Client: How does a small protein grip a site where greasy side chains are interspersed with charged ones? It has to cover the former without stranding the latter away from water. My target is a DUF2507 domain-containing protein from Bacillaceae, and my binder is a 77-residue minibinder.

Target sequence: MEENANNYASFSYTLLRNTLIPELLGKEEADIMYWGGKTIARKYRAEDLQDIVSFFNQAGWGELKIAKEKRREYHFDFILPPTTEHQSIDRHLEAGFLAEQIENLKGKTAETYIIEKRNHITFEVHWDR

Starting binder: SPPKPYSQYTLAEQRKLRNAFEDAVLALILLFKYAADPGSLSEGDRADLRRIARLGREEYGFREVFIEAMEEVGNSN

Co-folded model of the target and the binder:
């Protein structure tokens, strides 16, 4: 019962991210969405890393885990829903969201790099010293 | 392909990308508002659609189907 409802919402989400958005924004989609992710983060400010993890779940983006905490960077592992449609979504929106949230928490300009791995994505968020 | 580090964008480029996102969202809201009730759109709403269509073509690189929808609604009575 609940799994079927999640399938409808999940399919609707993938239609927006994989079909509608690319057909509207064109060649600049990745860059526009990265800066759009920063806009979303300004509306939904996180107070700590756990707030960021919770937001990913609430937004239906996927499961985010804090993998490493280094001197000037965080590594987040992003576990995608197992469907091909979710795995094909461009993730610059999520990357921009993370960059802005970490910038707010650290008080320093931050950038997110998307690292594609065999079974997941790693977001590497770097900030100035 | 590795992206240009976003910290290397000029302030003008950053402003354009933020504006593109916000204008795409506004355009979608207005197109849905029109689809639900054509009489609900104000002249200001229509002017916004025409402005975003122009910027979408000239600055943002929006797809033609999106621009044409904005122009059709923005120029309607």
């Amino acid at each position: 019962m609940e799994e079927n409802a999640n399938n409808y919402a999940s399919f609707s989400y993938t239609l927006l991210r994989n079909t509608l958005i690319p057909e509207l924004l064109g060649k600049e989609e990745a860059d526009i969405m990265y800066w759009g992710g920063k806009t979303i983060a300004r509306k939904y400010r996180a107070e700590d890393l756990q707030d960021i993890v919770s937001f990913f779940n609430q937004a239906g983006w996927g499961e985010l885990k804090i993998a490493k905490e280094k001197r000037r960077e965080y590594h987040f592992d992003f576990i995608l829903p197992p469907t091909t449609e979710h795995q094909s979504i461009d993730r610059h929106l999520e990357a921009g969201f993370l960059a802005e949230q970490i910038e707010n928490l650290k008080g320093k300009t931050a950038e997110t790099y998307i690292i594609e791995k065999r079974n997941h994505i790693t977001f590497e968020v770097h900030w100035d010293r | 392909s590795p992206p240009k580090p976003y910290s290397q964008y000029t302030l003008a480029e950053q402003r354009k990308l933020r504006n593109a996102f916000e204008d795409a969202v506004l355009a979608l809201i207005l197109l849905f508002k029109y689809a639900a009730d054509p009489g609900s759109l104000s002249e200001g709403d229509r002017a916004d659609l025409r402005r975003i269509a122009r910027l979408g073509r000239e600055e943002y690189g929006f797809r033609e189907v999106f621009i044409e929808a904005m122009e059709e609604v923005g120029n309607s009575n």

Consultant: The site is mostly helical, with target Leu24, Leu25, Ile32 and Trp35 among charged neighbors such as Glu23, Asp31, Lys38 and Arg42. All structures and outcomes here are computed, so read every effect on binding as a prediction. Each step is compared with the template, meaning the best design so far.

Client: Take Leu17Lys, in the binder's first helix. The leucine rests against target Asp31, Ile32 and Trp35.

Consultant: That is computed to be unfavorable. No reliable pose emerges, but a charged amine probably sits poorly beside the isoleucine and tryptophan, even with an aspartate nearby.

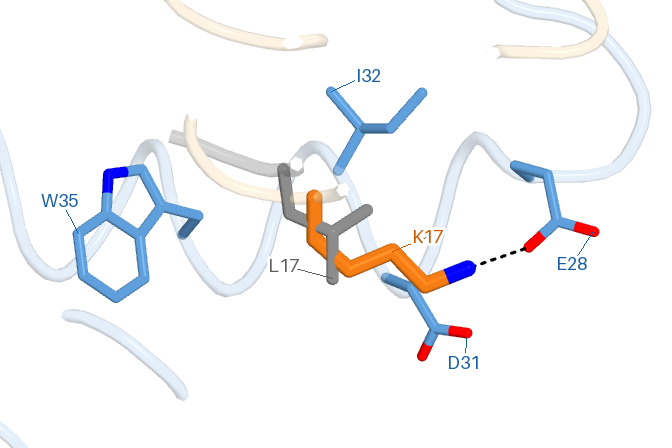
Leu17Lys, with the old side chain gray, the new one orange, and target Glu28, Asp31, Ile32 and Trp35 blue. These views use one predicted model apiece and draw its polar contacts as dashes; some don't hold up in repeat predictions, and the text doesn't count them.

Client: What about Phe21Leu with Arg63Tyr? Phe21, in helix 1, contacts target Ile32, Met33, Gly36 and Thr39. Arg63, in a loop, lies against target Glu23, Leu24 and Gly26, with a salt bridge to Glu23 and a backbone hydrogen bond to Leu24.

Consultant: The pair is computed to be strongly unfavorable, and its placement is uncertain. Leucine may fill too little space and tyrosine cannot form the salt bridge, but their effects are inseparable here.

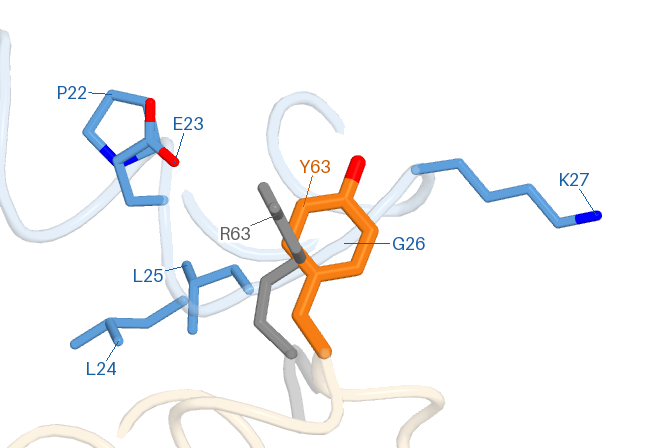
Arg63Tyr beside the target stretch from Pro22 to Lys27.

Client: And Tyr9Lys with Phe66Leu? The loop tyrosine hydrogen-bonds to target Asp31, while the phenylalanine, in helix 3, leans on target Leu24.

Consultant: This step is also computed to be strongly unfavorable. With no dependable pose, I can only suggest that losing one or both rings spoils the fit.

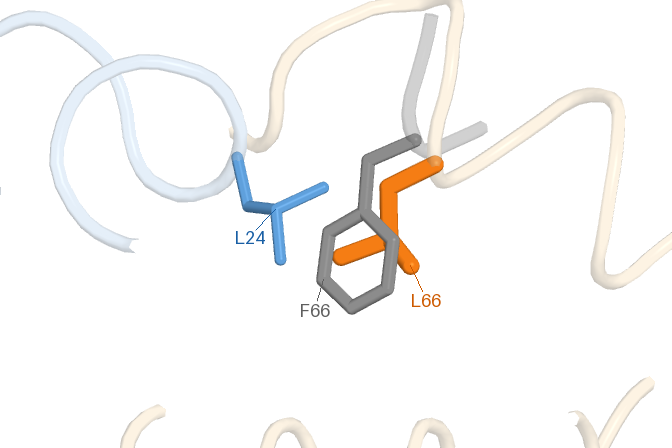
Phe66Leu next to target Leu24.

Client: The binder's loop residue Gly61 only grazes target Leu25, Gly26 and Lys27. What does Gly61Tyr do?

Consultant: It is computed to be about neutral, so the template stays. The ring reaches target Lys27 and Glu28, but contact with such flexible, charged side chains may be worth little.

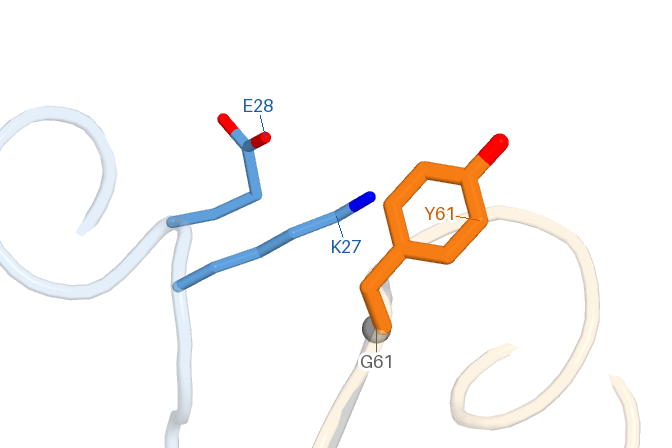
Gly61Tyr with target Lys27 and Glu28.

Client: Suppose Arg63Val comes alone, replacing the partner of target Glu23.

Consultant: The substitution is computed to be unfavorable and yields no trustworthy pose. Valine has neither the reach nor the charge for that salt bridge, which suggests that the arginine side chain matters beyond its backbone hydrogen bond.

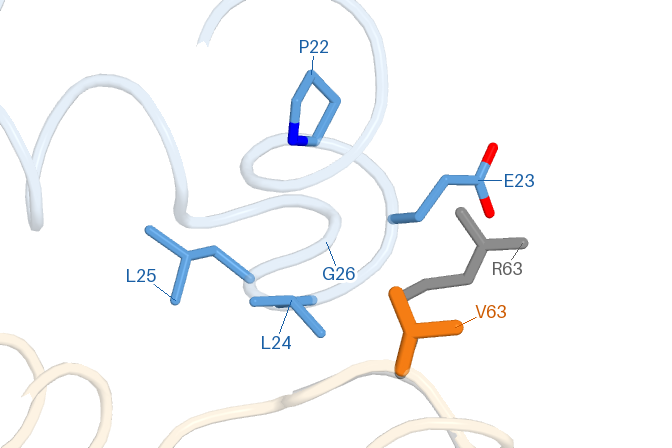
Arg63Val alongside target Pro22 through Gly26.

Client: Phe21Trp enlarges the ring that sits against target Ile32, Met33, Gly36 and Thr39. How does it fare?

Consultant: The larger ring is computed to be unfavorable, leaving the binder's position unclear. A helix glycine like target Gly36 leaves a hollow, and this one may suit phenylalanine but be too small for tryptophan.

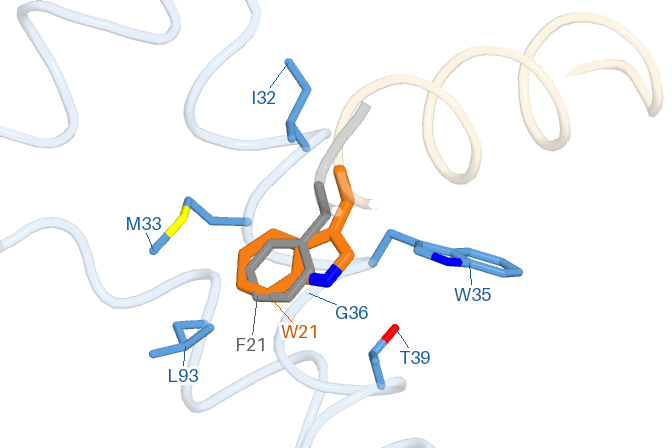
Phe21Trp among target Ile32, Met33, Trp35, Gly36, Thr39 and Leu93.

Client: Consider Leu17Met with Phe62Asn. The leucine touches target Asp31, Ile32 and Trp35, and the loop phenylalanine covers target Leu25.

Consultant: Together they are computed to be strongly unfavorable, without a convincing pose. Small, polar asparagine is probably a poor cover for Leu25, though the flexible methionine could also contribute.

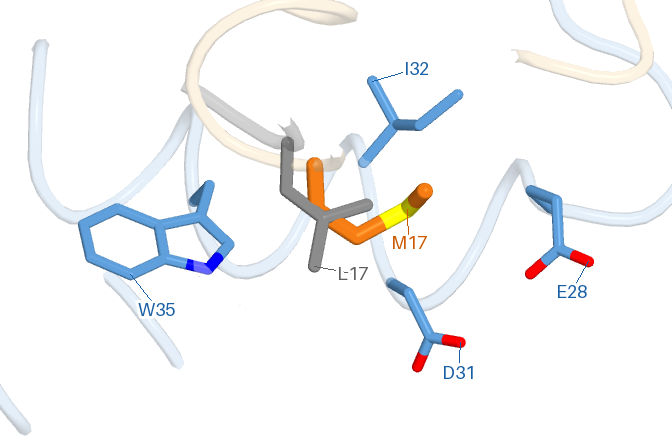
Leu17Met near target Glu28, Asp31, Ile32 and Trp35.

Client: What if that same Leu17Met accompanies Arg63Ile, at the salt bridge to target Glu23?

Consultant: Again the result is computed to be strongly unfavorable, and the geometry is unresolved. Isoleucine cannot pair with a glutamate, but methionine is never tested alone, so its share is unknown.

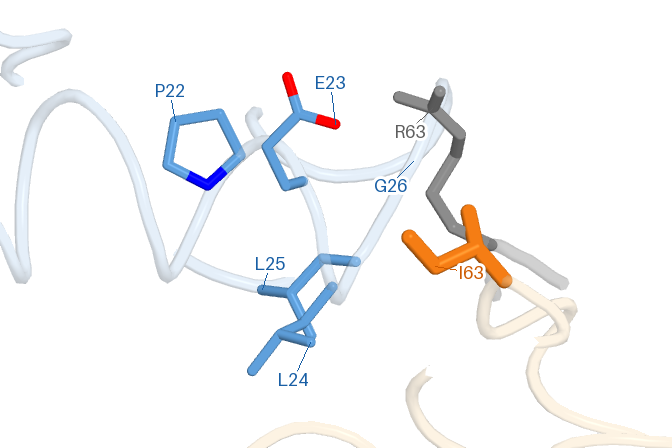
Arg63Ile facing target Pro22 through Gly26.

Client: Then Ser7Asp with Arg63Leu? The loop serine hydrogen-bonds to target Glu111 through backbone and side chain, and the arginine pairs with target Glu23.

Consultant: That combination is computed to be unfavorable. No pose is secure enough to inspect, but it plausibly brings two acids together while also removing a salt bridge.

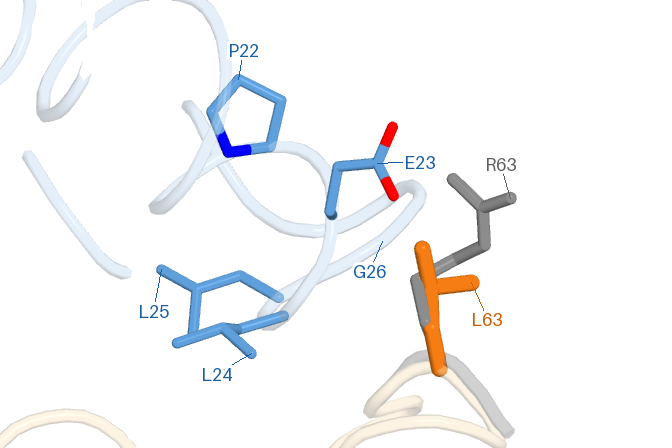
Arg63Leu with target Pro22 through Gly26.

Client: How about Gly61Ser and Phe66Lys? The glycine skims target Leu25 through Lys27, and the phenylalanine meets target Leu24.

Consultant: They are computed to be unfavorable, with no clear docking arrangement. Lysine may be a poor neighbor for Leu24, or serine may restrict the loop.

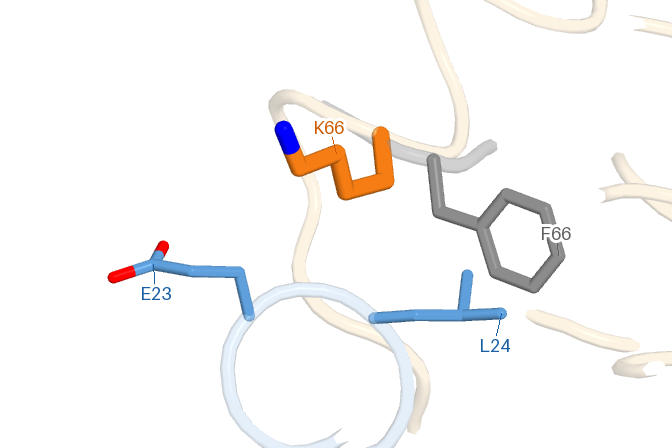
Phe66Lys beside target Glu23 and Leu24.

Client: Arg18Glu reverses a charge in helix 1. The arginine lies on target Trp35, close to target Arg42.

Consultant: The reversal is computed to be strongly favorable and becomes the template. Glu18 keeps the Trp35 contact, adds target Thr39 and forms a salt bridge with Arg42, so turning repulsion into attraction is the likely reason. Elsewhere, binder Tyr6 gains a hydrogen bond to target His92, binder Tyr9 reaches Trp35, and binder Phe21 trades Thr39 for target Ile40.

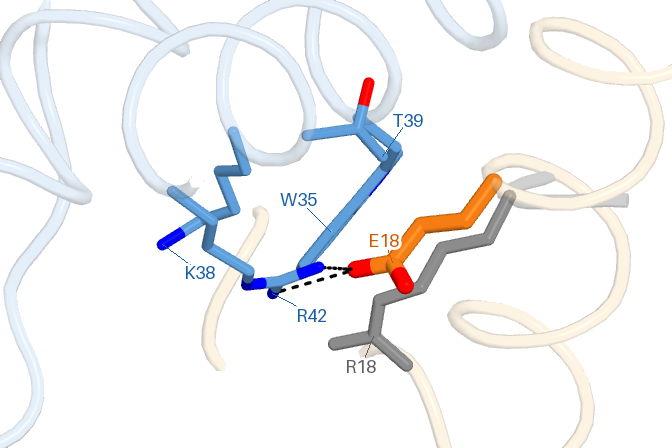
Arg18Glu with target Trp35, Lys38, Thr39 and Arg42.

Client: From there, what of Tyr9Gln with Glu18Asp? The tyrosine touches target Asp31 and Trp35, and the glutamate holds the bridge to Arg42.

Consultant: Although the charge is preserved, the step is computed to be strongly unfavorable, and no reliable pose results. Aspartate may be too short to bridge well, or glutamine may fail to replace the ring.

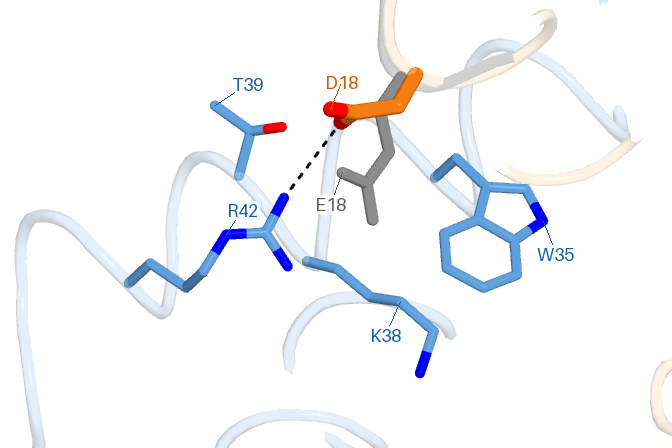
Glu18Asp near target Trp35, Lys38, Thr39 and Arg42.

Client: And Glu22Leu with Phe62Trp? The glutamate, in helix 1, hydrogen-bonds to target Thr39, and the phenylalanine sits on target Leu25.

Consultant: This pair is computed to be unfavorable. Both new residues touch the same partners, but Leu22 cannot make the hydrogen bond, and binder Tyr6 loses its bond to target His92. Those losses may explain it, while the bigger ring finds no additional partner.

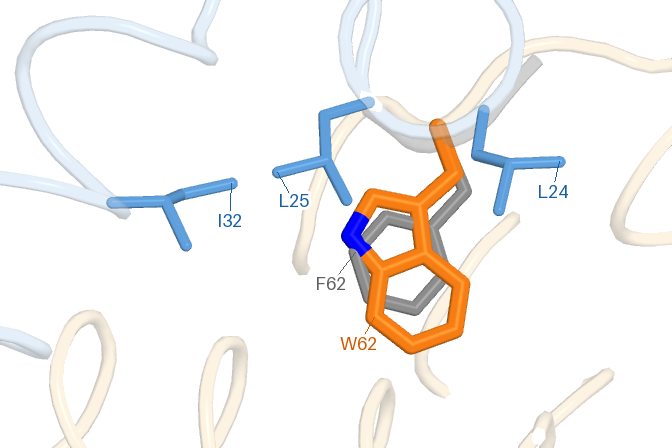
Phe62Trp beside target Leu24, Leu25 and Ile32.

Client: Tyr6Glu changes the binder's opening loop. The tyrosine lies against target Tyr34, Trp35 and Glu111, hydrogen-bonding to His92 and, through its backbone, to Glu111.

Consultant: Glutamate there is computed to be favorable and joins the template. It touches the same three residues, hydrogen-bonds to Tyr34 and makes a salt bridge with target Lys38. Binder Ser7 loses its bonds to Glu111, but the backbone of binder Ser1 now bonds to His92, and binder Pro2 meets Tyr34 and Glu111. The new charge pair and resettled tail probably outweigh the losses.

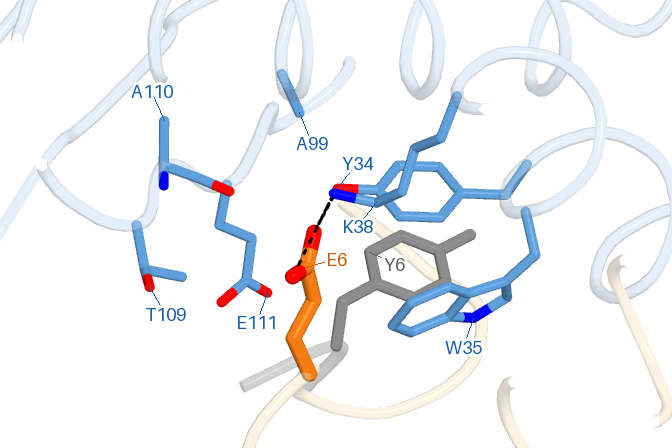
Tyr6Glu among target residues including Tyr34, Trp35, Lys38 and Glu111.

Client: What happens with Glu18Leu, where the glutamate contacts target Trp35, Thr39 and Arg42?

Consultant: It is computed to be strongly unfavorable. Leucine keeps only Trp35, while binder Pro2 leaves target Tyr34 and Glu111, and binder Pro3 leaves target Ala30. A neutral residue avoids repelling Arg42 too, so the salt bridge itself appears to matter.

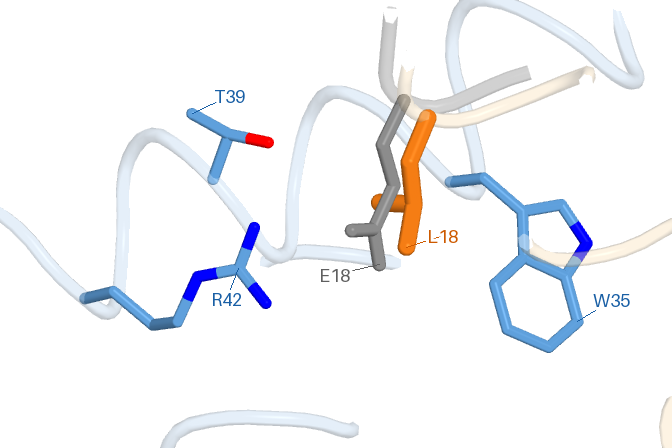
Glu18Leu facing target Trp35, Thr39 and Arg42.

Client: Take Pro3Met with Leu17Tyr. The loop proline touches target Ala30, Asp31 and His92, and the leucine still meets Asp31, Ile32 and Trp35.

Consultant: The two are computed to be favorable, and both enter the template. Met3 contacts Ala30 and Asp31, with a backbone hydrogen bond to the latter. Tyr17 retains the leucine's partners, adds target Glu28, and hydrogen-bonds to Glu28 and Asp31. A ring tipped with a hydroxyl plausibly suits this part greasy, part acidic patch, though neither substitution can claim the credit alone. Meanwhile, target Glu111 loses contact with binder Pro2 and sits near the like charge of binder Glu6.

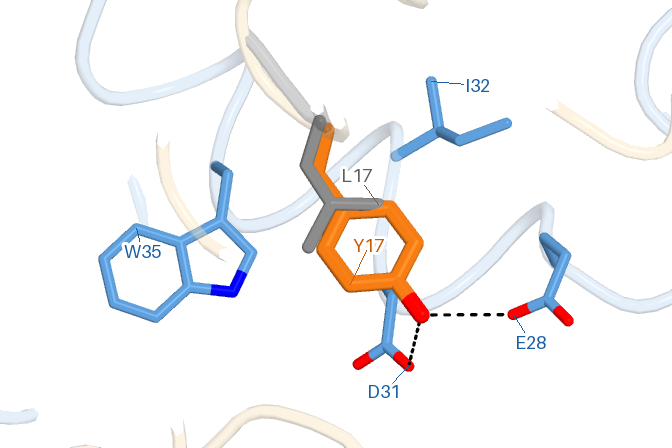
Leu17Tyr with target Glu28, Asp31, Ile32 and Trp35.

Client: How do Phe62Arg and Val65Ala compare? The phenylalanine covers target Leu25, and the valine, in helix 3, just brushes target Glu23.

Consultant: That step is computed to be strongly unfavorable. Arg62 hydrogen-bonds to the backbone of target Leu24 instead of covering Leu25, and Ala65 has no lasting contact. Binder Arg63 loses both its packing and its backbone bond with Leu24. A salt bridge appears between binder Lys16 and target Glu28, but apparently cannot make up for the disturbed grip on the two leucines.

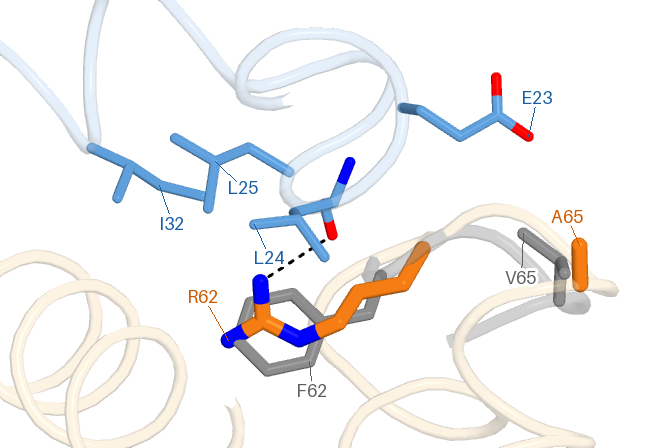
Phe62Arg and Val65Ala near target Glu23, Leu24, Leu25 and Ile32.

Client: What about Phe21Asn? In this template, the ring sits among target Ile32, Met33, Gly36, Ile40 and Leu93.

Consultant: Asparagine is computed to be strongly unfavorable, and the pose shifts. Asn21 lies against target Asp31 and Trp35, binder Glu22 moves onto Trp35, and binder Ala24 and Val25 meet Ile32. Binder Ser1 and Met3 lose their backbone bonds to target His92 and Asp31. The ring seems to be an anchor that keeps the helix in register.

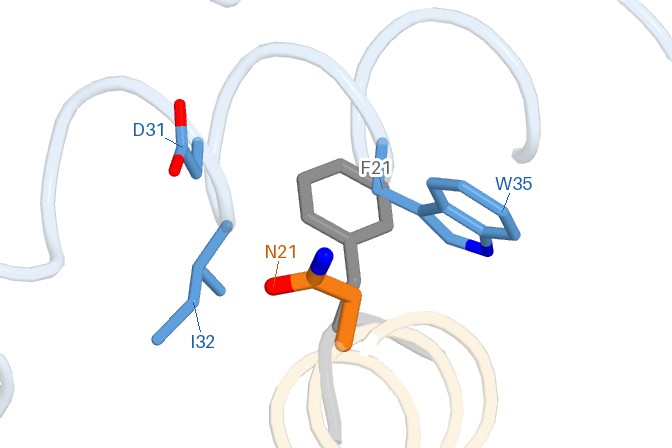
Phe21Asn with target Asp31, Ile32 and Trp35, the old binder laid onto the new pose.

Client: And Tyr9Ile with Glu18Trp? Both old residues touch target Trp35. The tyrosine also bonds to target Asp31, and the glutamate reaches target Thr39 and Arg42.

Consultant: This combination is computed to be strongly unfavorable. Each new residue keeps only Trp35, and binder Ser1 lets go of target His92, Thr112 and Tyr113. Binder Pro5, Ser7 and Phe21 gain contacts with target Tyr113, Glu111 and Thr39, respectively, but these probably cannot replace the lost polar pairings.

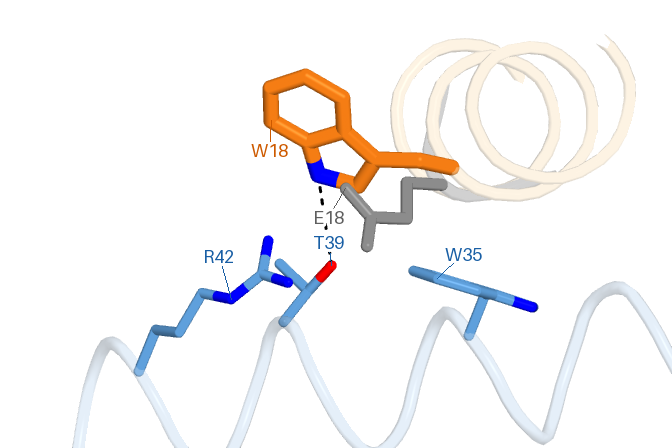
Glu18Trp beside target Trp35, Thr39 and Arg42.

Client: Which design ranks best overall?

Consultant: The one carrying Pro3Met, Tyr6Glu, Leu17Tyr and Arg18Glu. Relative to the start it is computed to be strongly favorable, and its interface is predicted with confidence.

Its sequence is: SPMKPESQYTLAEQRKYENAFEDAVLALILLFKYAADPGSLSEGDRADLRRIARLGREEYGFREVFIEAMEEVGNSN

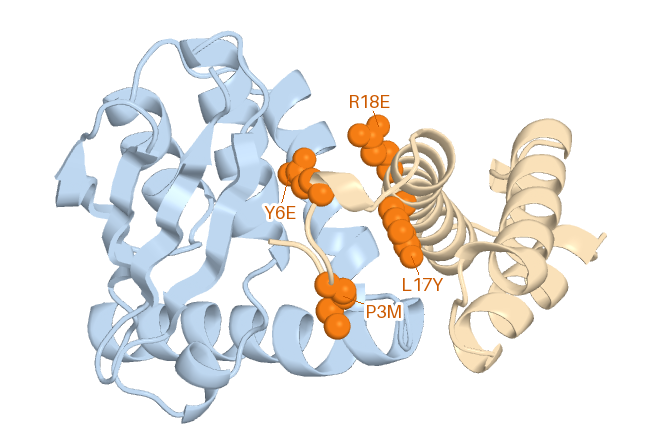
The whole final complex, with the target pale blue, the binder pale orange and the side chains that differ from the start as orange spheres.

Client: So what does this target want from a binder?

Consultant: The predictions favor a hydrophobic anchor bordered by matched charges. On the binder, that means phenylalanine at position 21 over target Gly36, glutamate at 18 for target Arg42, glutamate at 6 for target Lys38, and arginine at 63 for target Glu23. Single substitutions support each of these.

With less certainty, because the evidence comes from paired substitutions, they favor binder Tyr9, Tyr17 and Met3 around target Asp31, and binder Phe62 and Phe66 over target Leu25 and Leu24. They argue against a bulkier or a small polar residue at binder position 21, lysine at 17, a positive or purely greasy side chain at 18, and polar replacements for the rings covering the target's two leucines.